Side-chain changes in a minibinder designed against RsfS

The target was the ribosomal silencing factor RsfS from Tissierellia.

Target sequence: MNKLDIILKVLDDRKAEDVNVLELKDSSIADTFVIATGTSVIQTKALADYIEEELDKNGFSLLSKEGLREGEWILMDADDIIIHIFTQRQREFYGIDDLWEE

Starting binder sequence: EERRIRRELRRLLKRLVRAANADFARRDAEGPPPPPPFDPAVARAMMRALISPDGPVAVRIVAEFLAQ

Computed backbone of the complex, before any changes:
């Protein structure tokens, strides 16, 4: 399985909500954003841990993580893919989906 | 050059996320009602800049917002 497939399988298996894959054409920051929602800060942290574990098992490493302590917005830098895991309230407050839905 | 810009954009994204989480943590603390988190319109503008094709402009815009 490629890196994106591993991430999406973990999110699906662990029942993350509102999973979006955004291909960032011509962007300098990354090729892809993966956006997902957890029902609680406990679930967002668990999702991040499961994703990291499965990536490690498949020979991929995260370059960095941010927000794991709080769990409201967790950022995981997987090089060409950046993963965002939000609680619902954080995702709605910042209107992240509005960036893509024009 | 592109690698330097990409690294800077990722650093700025992490700063944005850290600041957003810190504001949410403050809202949960005891005391007066917290002010709203990061103005969502400003945060969205920074995110839109971060994913735009013009990396050098994005760095300038986001760094200026975060410096305020």
């Amino acid at each position: 399985m490629n890196k994106l497939d591993i991430i999406l399988k973990v999110l699906d298996d662990r029942k993350a909500e509102d999973v979006n894959v955004l291909e960032l054409k011509d962007s300098s920051i990354a090729d892809t954003f993966v956006i997902a929602t957890g029902t609680s800060v406990i679930q967002t942290k668990a999702l991040a841990d499961y994703i990291e574990e499965e990536l490690d098992k498949n020979g991929f490493s995260l370059l960095s993580k941010e927000g794991l302590r709080e769990g409201e917005w967790i950022l995981m830098d997987a090089d060409d893919i950046i993963i965002h895991i939000f609680t619902q309230r954080q995702r709605e407050f910042y209107g992240i989906d509005d960036l893509w839905e024009e | 050059e592109e690698r330097r810009i990409r690294r800077e954009l990722r650093r700025l994204l992490k700063r944005l996320v850290r600041a957003a989480n810190a504001d949410f943590a403050r809202r949960d603390a005891e005391g007066p009602p917290p002010p709203p988190p990061f103005d969502p319109a400003v945060a969205r503008a920074m995110m839109r800049a971060l994913i735009s094709p013009d990396g050098p402009v994005a760095v300038r815009i986001v760094a200026e917002f975060l410096a305020q």

All structures and effects described here came from computational prediction, and none was measured.

The first variant of the binder was I5→L + R44→Y + M47→N + P53→I. In the starting design, the initial reference, I5 grazed target S28 and P53 touched target D26. On the binder's second helix, R44 hydrogen-bonded to the backbone of target Y94, and M47 lay against target W73 and L99. The variant scored far below the reference. Y44 shifted to target D98 and L99 without the hydrogen bond, and N47 no longer reached W73, while L5 and I53 kept their predecessors' partners. Losing the bond and placing a short amide in a hydrophobic patch were plausible costs, though neither was isolated.

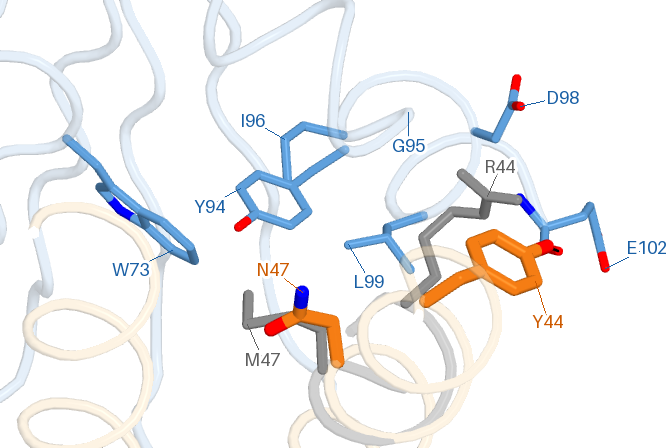
R44→Y and M47→N near target W73, Y94, D98 and L99, with old side chains in gray, new ones in orange and target residues in blue. Dashes in these pictures mark polar contacts in a single prediction; the text follows the consensus of the predictions, so the two can differ.

Next came L9→T + A20→R + R44→Q + I51→A. Besides R44, this replaced L9, which rested on target S28 and I29; A20, which faced target W73 and Y94; and I51, which met target L24 and F33. The combination was predicted to destabilize the complex severely. No reliable binding arrangement emerged. Trimming hydrophobic side chains while forcing an arginine into the space of an alanine may have spoiled the fit.

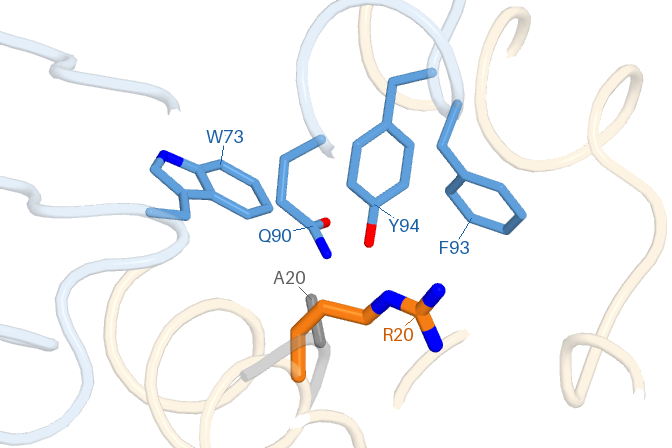
A20→R with target W73, Q90, F93 and Y94.

In D28→L + R44→Q + L50→K + S52→A, the binder's loop residue D28 had formed a salt bridge with target R89 while lying near the like-charged E72. R44 had bonded to the target's Y94 backbone, L50 had touched its I29, and S52 had brushed its S27 and S28. By the model, this variant was much less likely to bind. Its placement was too uncertain to read contacts from, and the cost could not be divided among the mutations.

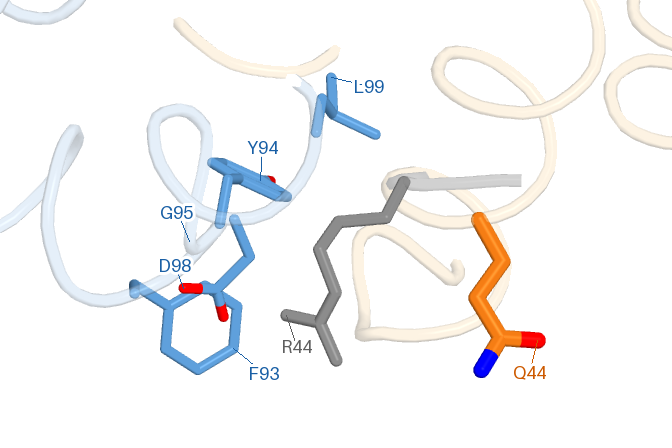
R44→Q, with the variant laid onto the earlier design's pose, near target Y94, G95, D98 and L99.

The single mutation R48→F altered a second-helix residue that leaned on target L99. The variant scored level with the reference, which was retained. F48 contacted both D98 and L99, and binder R44 gained a salt bridge to target D98, without net benefit. Either an aromatic ring or the aliphatic stem of arginine apparently covered L99 adequately.

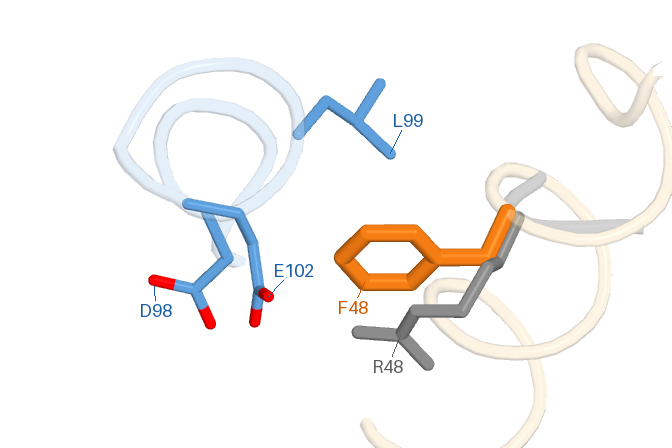
R48→F beside target D98, L99 and E102.

P53→A replaced the loop proline next to target D26. The predicted stability of the complex was essentially unchanged, and the proline stayed. Alanine still touched D26, suggesting that this contact did not need the ring. Binder L50 slipped away from target I29 at no evident cost.

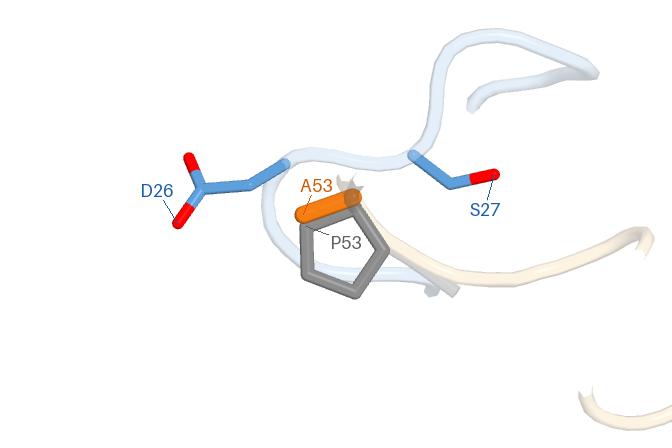
P53→A beside target D26 and S27.

Another loop proline, which had no consistent partner on the target, was changed in P37→D. This variant performed about as well as the reference in silico and was not adopted. The aspartate found no steady partner either, so its charge probably mattered little here. Binder L50 again lost touch with target I29.

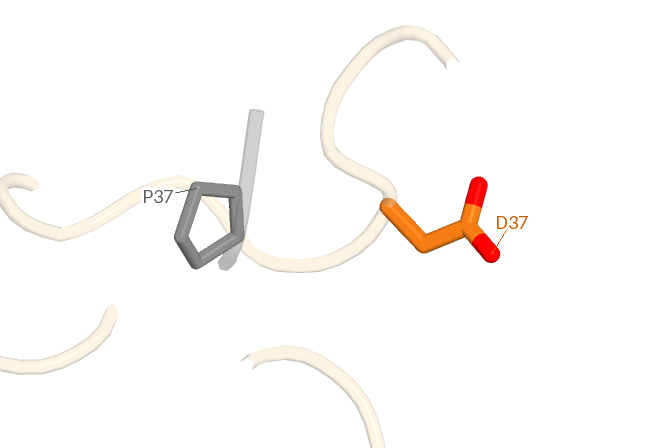
P37→D, with the old binder laid onto the new pose and no target residue close enough to be drawn.

L50→K was then tested alone, at the second-helix position adjoining target I29. It scored far below the reference. The model could not settle the binder on the target, so this mutation could by itself have accounted for the earlier result with D28→L + R44→Q + L50→K + S52→A. Since the I29 contact had twice lapsed harmlessly, the likelier problem was a charge in nonpolar surroundings, perhaps disturbing the binder's own core.

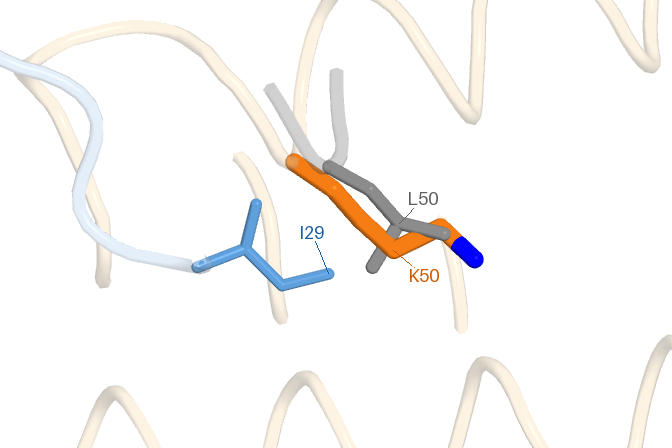
L50→K next to target I29.

The following variant was K14→R + D28→E + F38→M + A43→V. On the binder's first helix, K14 had lain against target E66 and L75. D28 had paired with target R89, and both F38 and A43 had touched target Y94. The set was predicted to stabilize the complex and became the new reference. R14 hydrogen-bonded to target S64 while staying against E66, and V43 reached target W73 as well as Y94. E28 held no steady contact, and M38 only skimmed target F93 and Y94. The guanidinium's added bond and valine's fuller cover of the aromatic patch were reasonable explanations, but no mutation could be credited individually.

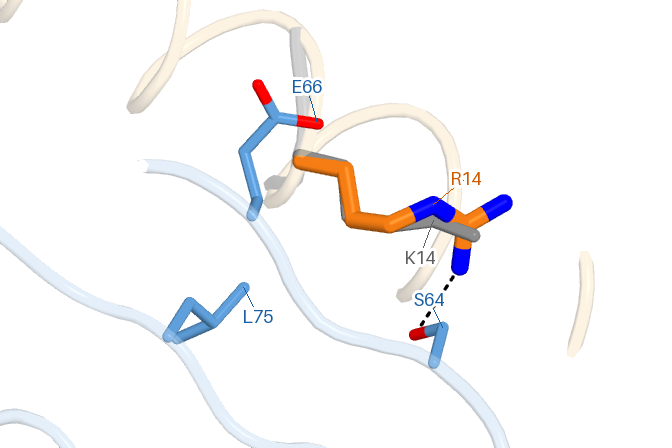
K14→R with target S64, E66 and L75.

On this background, L9→Q changed the first-helix leucine that sat against target S28 and I29. The variant underperformed in silico. Glutamine kept both neighbors and added a hydrogen bond to S28, but binder L13 lost target H84 and binder I51 lost target L24. The new bond apparently did not repay the loss of a hydrophobic partner for I29 and the looser packing nearby.

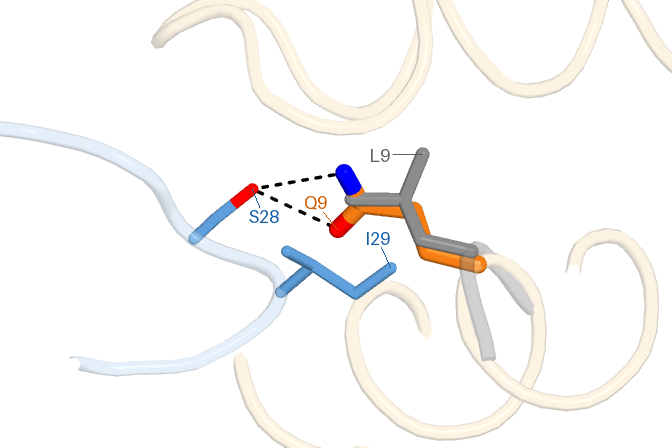
L9→Q against target S28 and I29.

L9→D + L13→H + V43→T + R48→Y revisited that leucine along with L13, which nestled among target I29, L75, I82 and H84. V43 had covered target W73 and Y94, and R48 had touched target L99 and paired with E102. The model judged this variant far less likely to bind. It yielded no trustworthy pose. Polar groups at three hydrophobic positions would be costly to bury, a reading consistent with L9→Q.

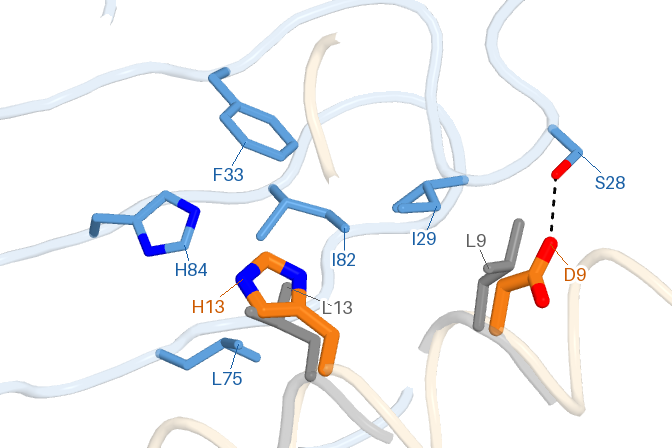
L13→H and L9→D among target S28, I29, L75, I82 and H84.

In L13→V + N21→R + R48→W + P53→Y, the binder's L13, R48 and P53, with the contacts already described, were changed together with N21. That first-helix asparagine touched target E70 and hydrogen-bonded to the backbone of target W73. A large destabilization of the complex was predicted. No dependable structure of the pair was obtained. Valine may have underfilled the leucine's pocket, and arginine may have been too long to preserve the backbone bond, but both explanations remained conjecture.

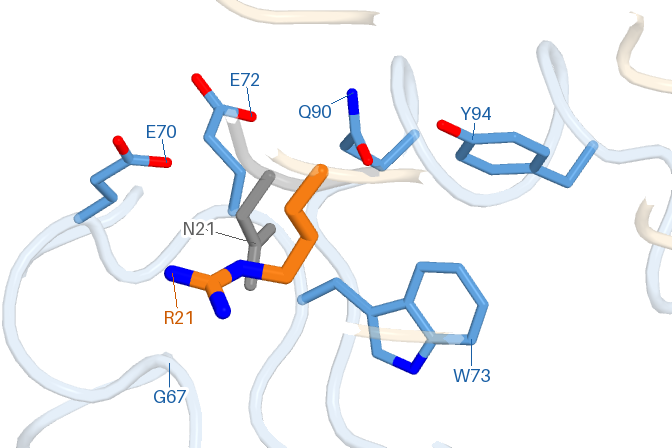
N21→R near target G67, E70, E72 and W73.

F24→Q exchanged the ring late in the binder's first helix, which in the reference touched target R89 and Q90. The variant scored about the same, and phenylalanine was kept. Q24 met target E72 and Q90, while binder E28 formed a salt bridge with target R89 and binder R27 reached target F93. This polar edge of the site seemed to accept an amide, possibly because neighboring residues compensated.

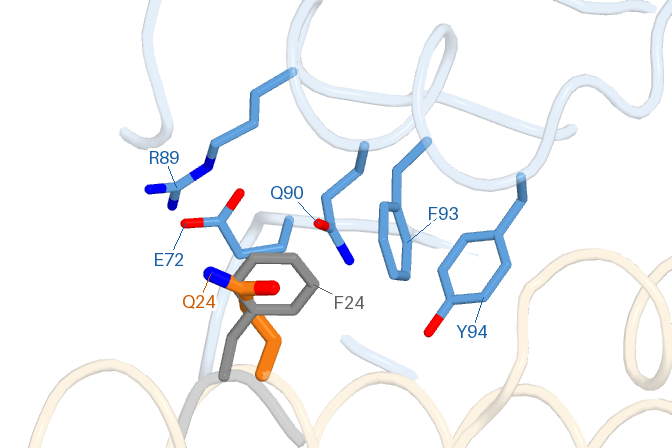
F24→Q among target E72, R89, Q90 and F93.

The next combination was P40→M + R44→F + I51→N + G55→A. P40 had rested on target F93 and Y94, R44 had bonded to the Y94 backbone, and G55 had grazed target S28. I51 had contacted target L24 and F33, with a backbone hydrogen bond to S27. The variant underperformed the reference by a wide margin in silico. M40 and A55 kept their predecessors' neighbors, but F44 could not make the arginine's hydrogen bond, and N51 gave up all the isoleucine's contacts for target W100. The changes at 44 and 51 were therefore the likeliest causes, although neither was tested alone.

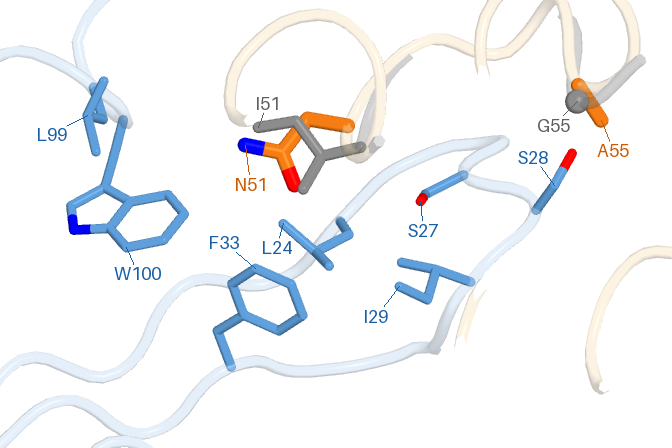
I51→N and G55→A near target L24, S27, S28, F33 and W100.

N21→H singled out the binder asparagine that touched target E70 and bonded to the W73 backbone. By the model, the variant was less likely to bind. Histidine preserved the hydrogen bond and spread across target G67, E70, E72 and W73, so the contacts did not explain the decline. The ring may have fitted less comfortably than the smaller amide.

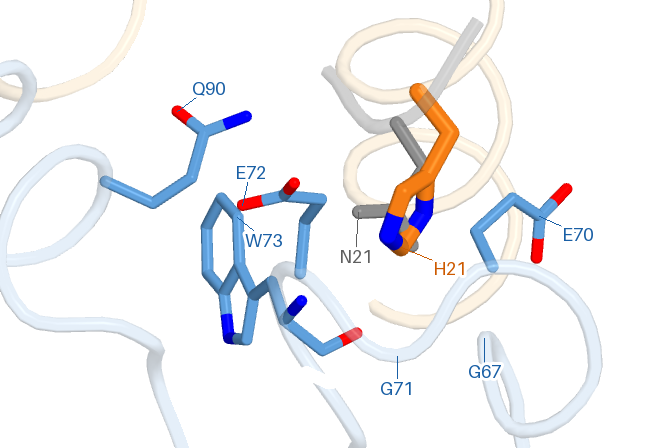
N21→H beside target G67, E70, E72 and W73.

D23→A changed a first-helix aspartate that only brushed target Y94. It scored above the reference and was carried forward. Alanine made no steady contact with the target, so the gain was presumably indirect. Alanine favors helices more than aspartate does, and the mutation also removed a negative charge near an acidic target.

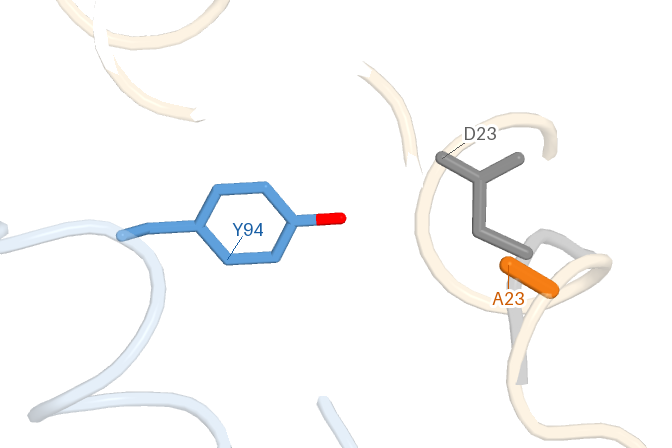
D23→A near target Y94.

The new reference was then altered by R18→Y + F24→L + V43→S + R48→P. R18 had formed a salt bridge with target E66, and F24 had touched target E72, R89, Q90 and F93. V43 had covered target W73 and Y94, and R48 had leaned on target L99. These mutations were predicted to destabilize the complex strongly. Y18 lost the salt bridge, L24 lost R89 and F93, and S43 lost W73. P48 still touched L99, but proline may have distorted the second helix. Because F24→Q had been tolerated, the other mutations were the stronger suspects.

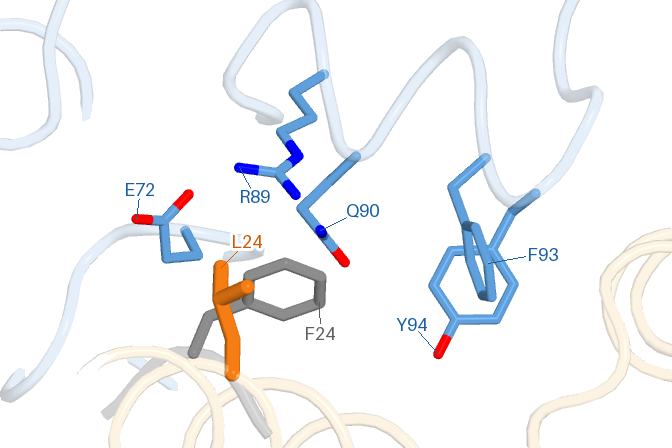
F24→L among target E72, R89, Q90 and F93.

The best design overall carried K14→R + D23→A + D28→E + F38→M + A43→V. It scored far above the starting binder, and its interface was predicted with confidence.

Final binder sequence: EERRIRRELRRLLRRLVRAANAAFARREAEGPPPPPPMDPAVVRAMMRALISPDGPVAVRIVAEFLAQ

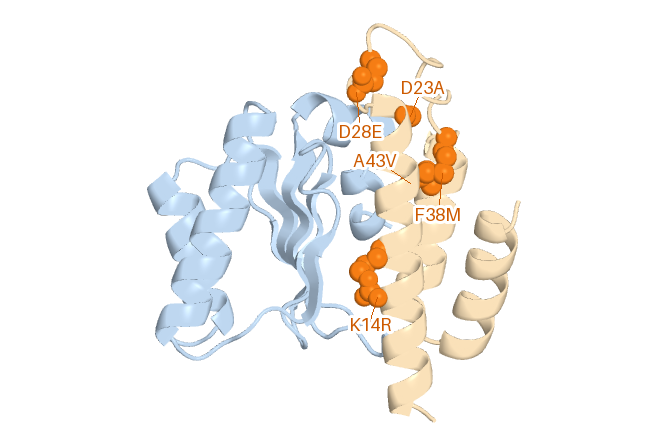
The final complex, with the target in pale blue, the binder in pale orange and side chains that differ from the start as orange spheres.

Taken together, the predictions favored a hydrophobic center on the binder. L9, L13, V17 and I51 covered the target surface formed by L24, I29, F33, L75 and I82, while A20, P40, V43 and M47 met target W73, F93, Y94 and L99. Around this center, binder arginines suited the target's acidic residues: R10 paired with D77 and D79, R18 paired with E66, and R14 lay against E66 while bonding to S64. Binder N21 and R44 supplied hydrogen bonds to the target backbone at W73 and Y94.

Single mutations gave the firmest guidance for the binder, favoring leucine at 9 and 50, asparagine over histidine at 21, and alanine over aspartate at 23. Positions 24, 37, 48 and 53 each tolerated a substitution, while support for the other interface residues rested on modelled contacts or combined mutations. The predictions argued against putting polar or charged groups at the hydrophobic positions and, less directly, against shrinking those side chains or giving up the arginines at 18 and 44.